# Changing a nanobody residue by residue against a BolA family regulator

Our target is a bacterial BolA family transcriptional regulator: MSLENKIIQQLQQFSPIHLRVDNESDMHAGPPNRETHFRVEMVAEAFQGLSRVGRHQLIYGLFGDDFQAGLHALSLHLYAPDEWQGHAPQSPQCAGNH

Our starting binder is a nanobody of 124 residues: QVQLVESVGGLVQPGDSLRLSCAASGPLSGVLAFAWFRQVPGKEREFVSHILRGGFANYADSVEGRFTISRDSAKRTVYLQMNTLAPEDTAAYYCAARSGGGGSFSSDSGYNSWGQGTLVTVSS

Let's look at the site, numbering each chain sequentially rather than by an antibody scheme. The target's helices supply Gln13, Phe14, Glu45, Ala46 and a face running from Val53 to Leu62. Its loops add Ser15, Gln48, Gly49 and Leu50. The nanobody meets this surface with its three binding loops, CDR1, CDR2 and CDR3.

All the structures and effects we discuss are a model's predictions, plausible but untested by experiment. Each round makes a change to the best design so far, which we call the reference.

## Round 1: L32F

We begin in CDR1, where the binder's Leu32 rests against the target's Phe14, and we make it phenylalanine. Predicted affinity is lower, so leucine stays. The model cannot place this variant reliably, and we can only suspect that the ring is too bulky for the space.

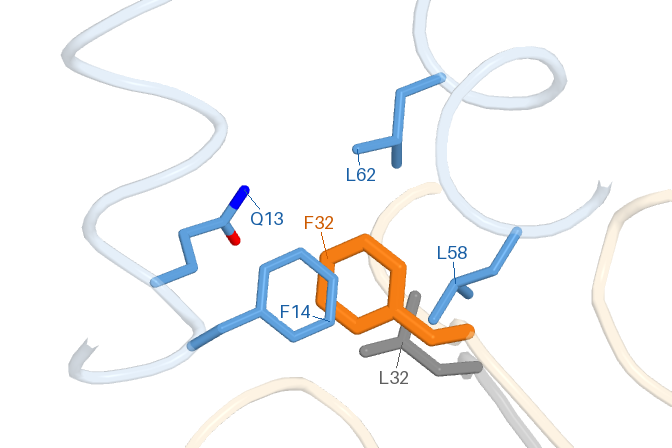
L32F, with the old side chain in gray, the new one in orange, and target residues Gln13, Phe14, Leu58 and Leu62 in blue. These views use one predicted model apiece and draw its polar contacts as dashes; only those that persist from model to model count as bonds in the text.

## Round 2: L52F

Now take the same substitution in CDR2, where the binder's Leu52 lies against the target's Leu50. The change is computed to be favorable, and this design becomes the reference.

Phe52 reaches both Leu50 and Leu58 of the target, so the larger ring probably covers this hydrophobic patch better. Elsewhere, binder Leu32 picks up target Gln13, while binder Gly103 loses its backbone hydrogen bond to target Ala46 and binder Phe105 loses contact with Leu50.

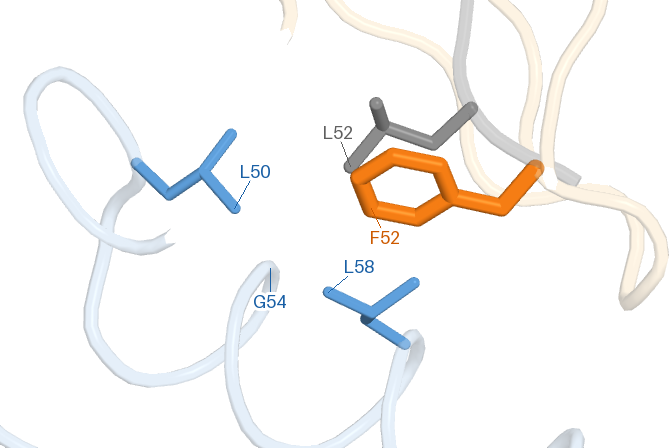
L52F beside target residues Leu50, Gly54 and Leu58.

## Round 3: F56L

Further along CDR2, Phe56 covers the target's Val53, Gly54 and Gln57. With leucine in its place, the nanobody is far less likely to bind, by the model, and no dependable arrangement emerges. A glycine leaves a flat spot on a helix, and a broad ring probably suits that spot better than a branched chain.

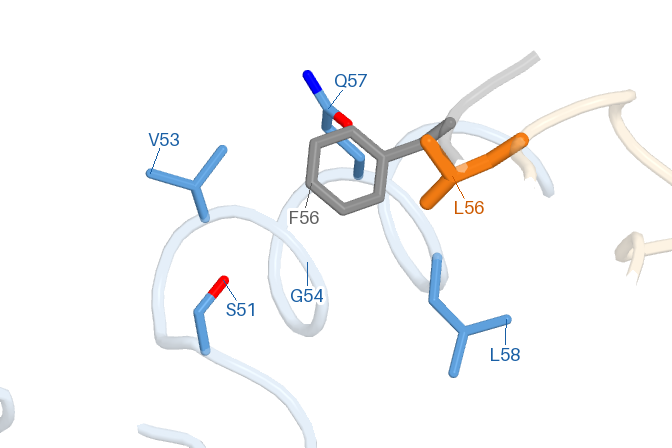
F56L with target residues including Val53, Gly54 and Gln57.

## Round 4: F105A

In CDR3, Phe105 sits among the target's Phe14, Ala46 and Leu58. We cut it back to alanine, and predicted affinity is much lower. The binder's position becomes uncertain. The ring seems to act as a hydrophobic anchor joining separate stretches of the target, a distance that a methyl group cannot span.

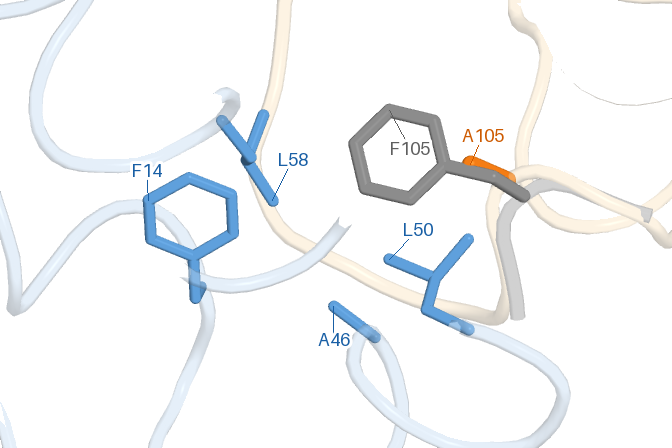
F105A laid onto the earlier design's pose, with target residues Phe14, Ala46, Leu50 and Leu58.

## Round 5: G102R

The binder's Gly102, also in CDR3, only brushes the target's Gln13, Phe14 and Ser15. What happens with arginine here? By the model, the design is more likely to bind, and we carry it forward.

Arg102 lies against target Glu45, and its backbone forms a hydrogen bond with the backbone of target Ala46. Meanwhile binder Leu32 lets go of Gln13. A positive side chain beside an acidic one plausibly helps, and may also steady the backbone pairing.

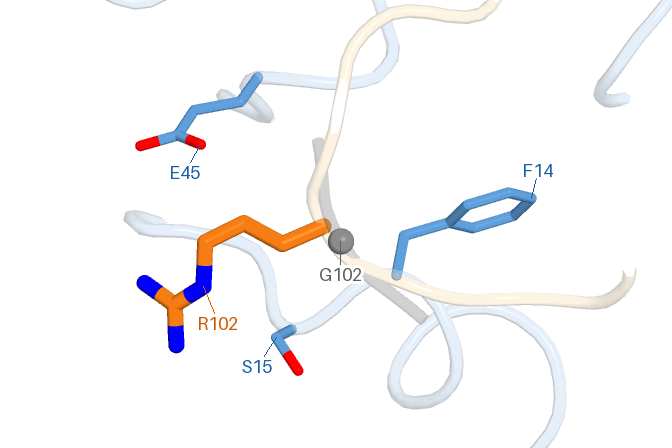
G102R near target residues Phe14, Ser15 and Glu45.

## Round 6: G100Y

Nearby, the binder's Gly100 makes glancing contact with the target's Gln13. Changing it to tyrosine is computed to be strongly unfavorable. We have no trustworthy complex to inspect, but glycine fits tight spaces and allows unusual backbone angles, and CDR3 may need either property here.

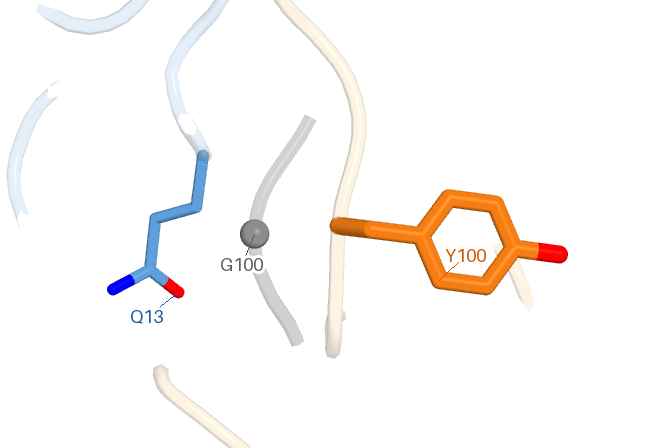
G100Y next to target residue Gln13.

## Round 7: F52Y

The binder's Phe52 now contacts the target's Leu50, Gly54 and Leu58. Tyrosine adds a hydroxyl to that ring. Predicted affinity is far lower, and the model no longer settles on a placement. A likely reason is that a polar group is costly to bury in a hydrophobic patch without a hydrogen-bond partner.

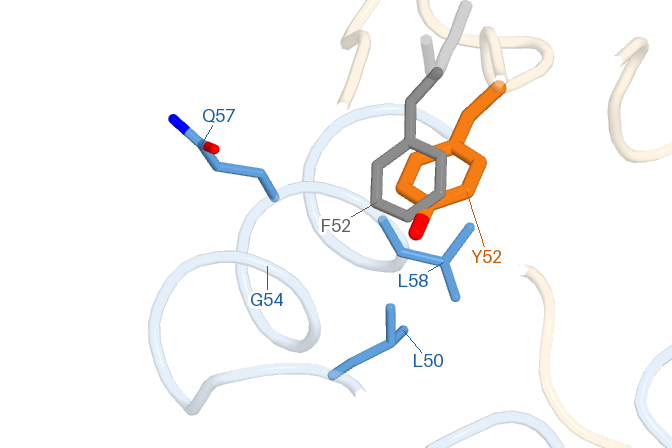
F52Y among target residues Leu50, Gly54, Gln57 and Leu58.

## Round 8: G100D

We return to binder Gly100, at the fringe of target Gln13, and try aspartate. This is computed to be unfavorable. Asp100 still only grazes Gln13, and although binder Leu32 gains contact there, binder Arg102 and Ser104 lose their hydrogen bonds to the target backbone at Ala46 and Gln48. That suggests a side chain here shifts the rest of the loop.

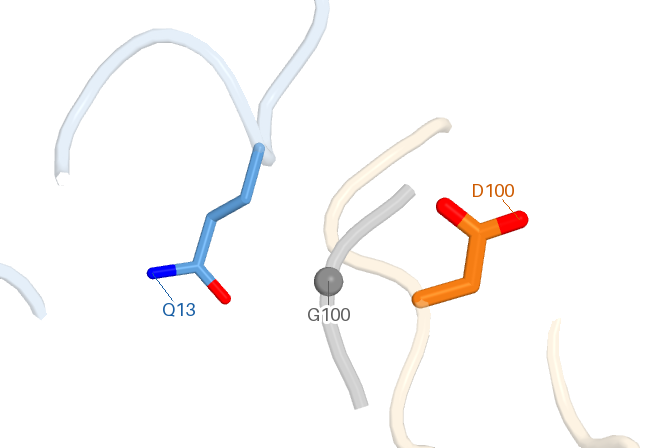
G100D alongside target residue Gln13.

## Round 9: S106T

Ser106 in CDR3 lightly touches the target's Gln48, and changing it to threonine adds a methyl group. Predicted affinity is higher, so Thr106 joins Phe52 and Arg102 in the reference.

Thr106 skims the target's Gln48, Gly49 and Leu50, but such faint contacts don't explain the gain. Perhaps the branched side chain helps the loop hold its shape.

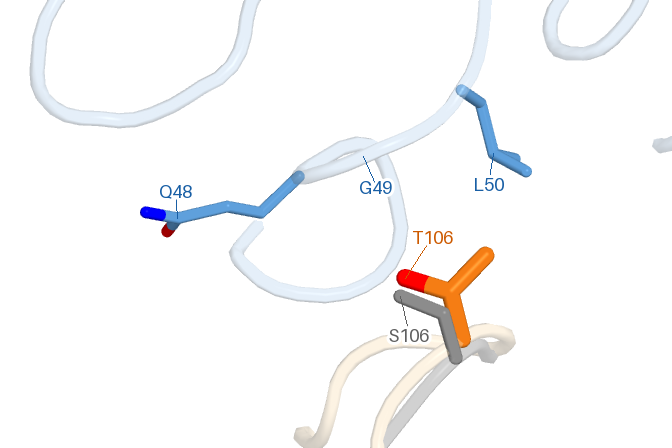
S106T facing target residues Gln48, Gly49 and Leu50.

## Round 10: F52N

In this reference, binder Phe52 nestles against the target's Leu50, Gly54, Gln57 and Leu58. We substitute asparagine, and the model finds binding far less likely, with no convincing way to dock the variant. A small polar amide presumably makes a poor partner for the leucines. Along with the leucine and tyrosine results, this points to a need for both size and nonpolar character.

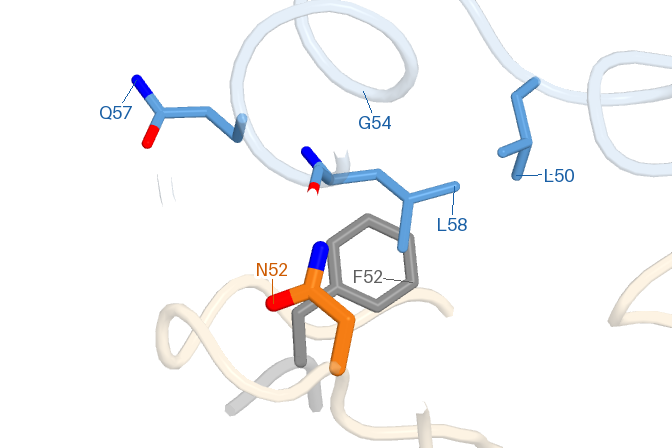
F52N with target residues Leu50, Gly54, Gln57 and Leu58.

## Round 11: F56E

Next we put glutamate in place of binder Phe56, the ring over the target's Val53, Gly54 and Gln57. The change is computed to be highly unfavorable. Of those partners, Glu56 keeps only Gln57. Since nonpolar leucine also fares badly, losing the flat aromatic surface is a likelier common cause than charge alone.

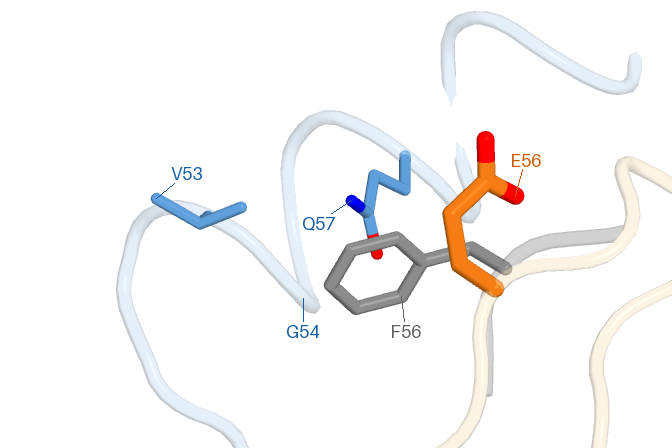
F56E beside target residues Val53, Gly54 and Gln57.

## Round 12: R98H

Arg98, near the start of CDR3, is just within reach of the target's Phe14 and Ala46. With histidine there, predicted affinity is lower. His98 has no consistent contact with the target. So little contact is lost that the cause is unclear, though arginine's length or charge may support the loop.

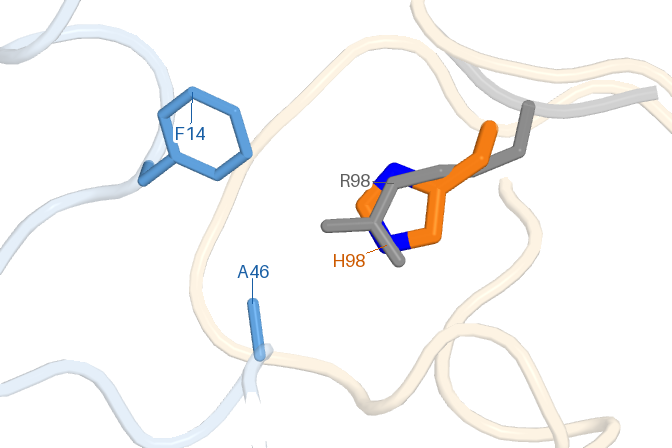
R98H near target residues Phe14 and Ala46.

## Round 13: L32G

Back in CDR1, Leu32 now leans on the target's Phe14 and Leu62. Glycine removes its side chain altogether. This variant is much less likely to bind, by the model, and its placement is unresolved. With phenylalanine also unfavorable earlier, the position appears to suit a medium-sized hydrophobic residue.

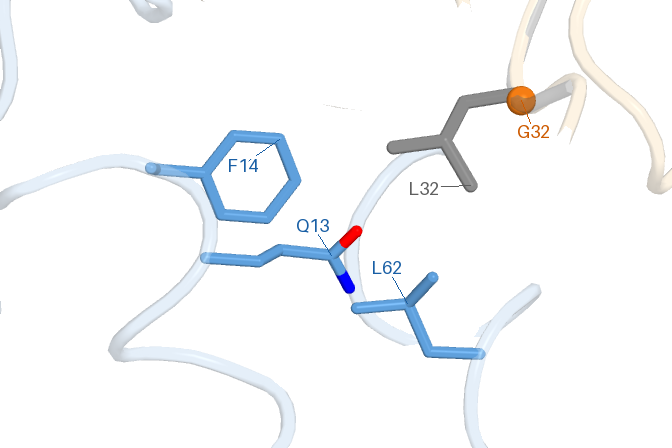
L32G laid onto the earlier design's pose, with target residues Gln13, Phe14 and Leu62.

## Round 14: G100L

Binder Gly100, still hardly touching target Gln13, now becomes leucine. Predicted affinity is much lower. Leu100 does press against Gln13, but binder Arg102 loses its backbone hydrogen bond to target Ala46. Aromatic, acidic and aliphatic replacements all trail glycine, which suggests that the loop needs its smallness or flexibility.

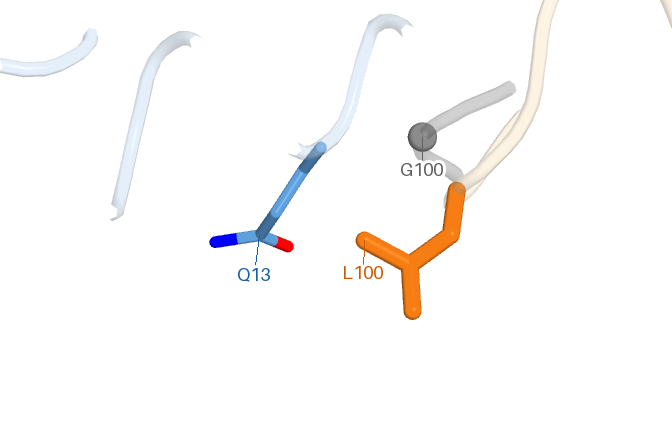
G100L next to target residue Gln13.

## Round 15: S104Y

Ser104 in CDR3 sits against the target's Gln48 and hydrogen-bonds to its backbone. Tyrosine here is computed to be unfavorable.

Tyr104 still contacts Gln48, but the hydrogen bond is gone, as is the one between binder Arg102 and target Ala46. New contacts from binder Leu32 to target Gln13 and from Arg102 to target Ser15 don't compensate. Serine's short reach probably holds its hydroxyl where the target backbone can use it.

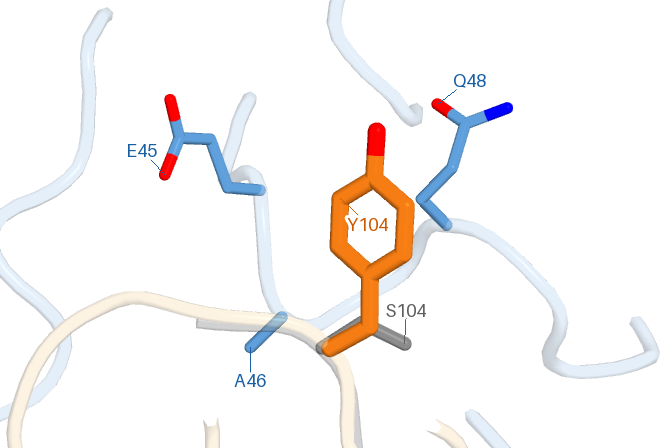
S104Y with target residues Glu45, Ala46 and Gln48.

## Round 16: R102N

Binder Arg102 rests on target Glu45 and pairs its backbone with target Ala46. We exchange it for asparagine, and the model makes binding less likely. Asn102 only grazes the target's Phe14 and Glu45, while binder Leu32 regains target Gln13. The short, neutral amide seems to lack the reach or charge to engage Glu45.

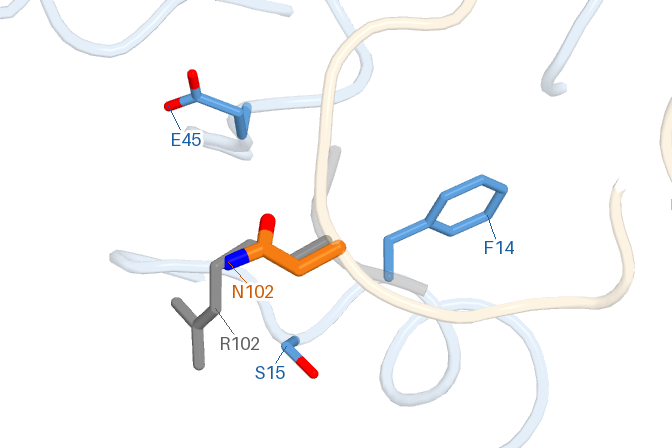
R102N near target residues Phe14, Ser15 and Glu45.

## Round 17: G101Y

Gly101 in CDR3 forms a backbone-to-backbone hydrogen bond with the target's Gln13. When it becomes tyrosine, predicted affinity is far lower.

The new ring contacts the target's Gln13, Phe14, Leu58 and Leu62, and binder Arg102 picks up target Ser15. But the hydrogen bond disappears, and the binder's Leu32, Phe52 and Arg102 lose target Phe14, Leu58 and Glu45, respectively. The tyrosine apparently competes for surface that other binder residues already cover.

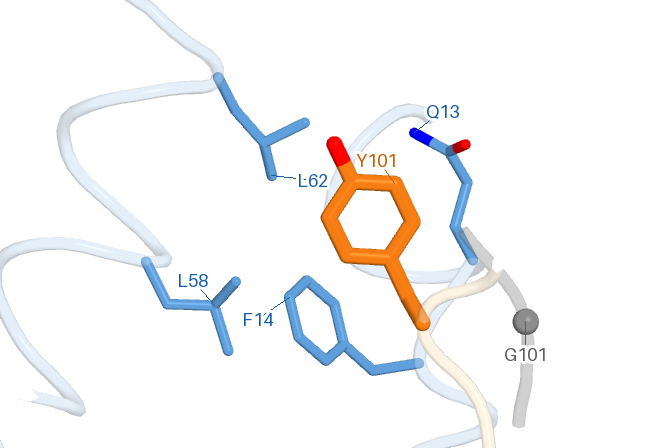
G101Y with the old binder laid onto the new pose, showing target residues Gln13, Phe14, Leu58 and Leu62.

## Round 18: R102Q

Now glutamine replaces binder Arg102, the partner of the target's Glu45 and Ala46. The change is computed to be unfavorable, and the reference stands. Gln102 turns instead to target Ser15, touching it and forming a hydrogen bond. Since neither amide matches arginine, we can infer that a long, positive side chain suits this position.

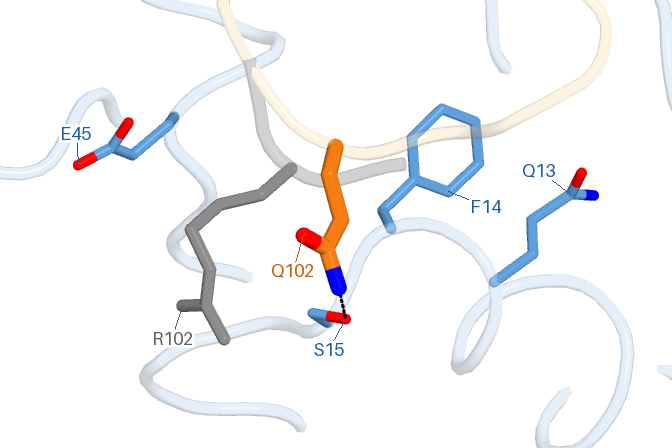
R102Q among target residues Gln13, Phe14, Ser15 and Glu45.

## L52F/G102R/S106T and what the target wants

The best design overall carries L52F/G102R/S106T: QVQLVESVGGLVQPGDSLRLSCAASGPLSGVLAFAWFRQVPGKEREFVSHIFRGGFANYADSVEGRFTISRDSAKRTVYLQMNTLAPEDTAAYYCAARSGGRGSFTSDSGYNSWGQGTLVTVSS

Its predicted affinity is much higher than the starting design's, and the model is moderately confident of its interface.

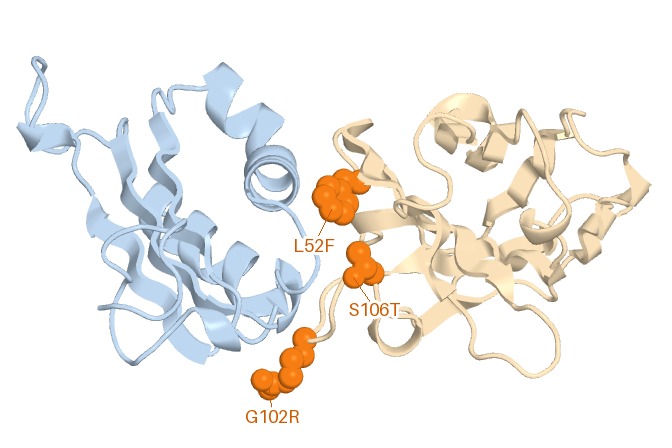
The whole complex, with the target in pale blue, the binder in pale orange and the L52F/G102R/S106T side chains as orange spheres.

So what does this target want? The predictions favor a closely fitted hydrophobic center. Binder Phe52 covers target Leu50 and Leu58, binder Phe56 lies over target Gly54, and binder Phe105 bridges target Phe14, Ala46 and Leu58. A medium-sized leucine at binder position 32 meets target Phe14 and Leu62.

Around that center, they favor a CDR3 that hydrogen-bonds to the target's backbone, through binder Gly101 to Gln13, Arg102 to Ala46 and Ser104 to Gln48. Arg102 also offers a positive charge to target Glu45. At the margins, the binder does better with Arg98 and Thr106, for less certain reasons.

The predictions argue against shrinking the hydrophobic anchors, enlarging binder Leu32 or Ser104, putting polar groups at binder positions 52 and 56, or replacing binder Gly100 and Gly101. In this model, a new contact tends not to pay when it costs one of those hydrogen bonds to the target's backbone, with L52F the exception, so judge each change by what happens across the whole interface.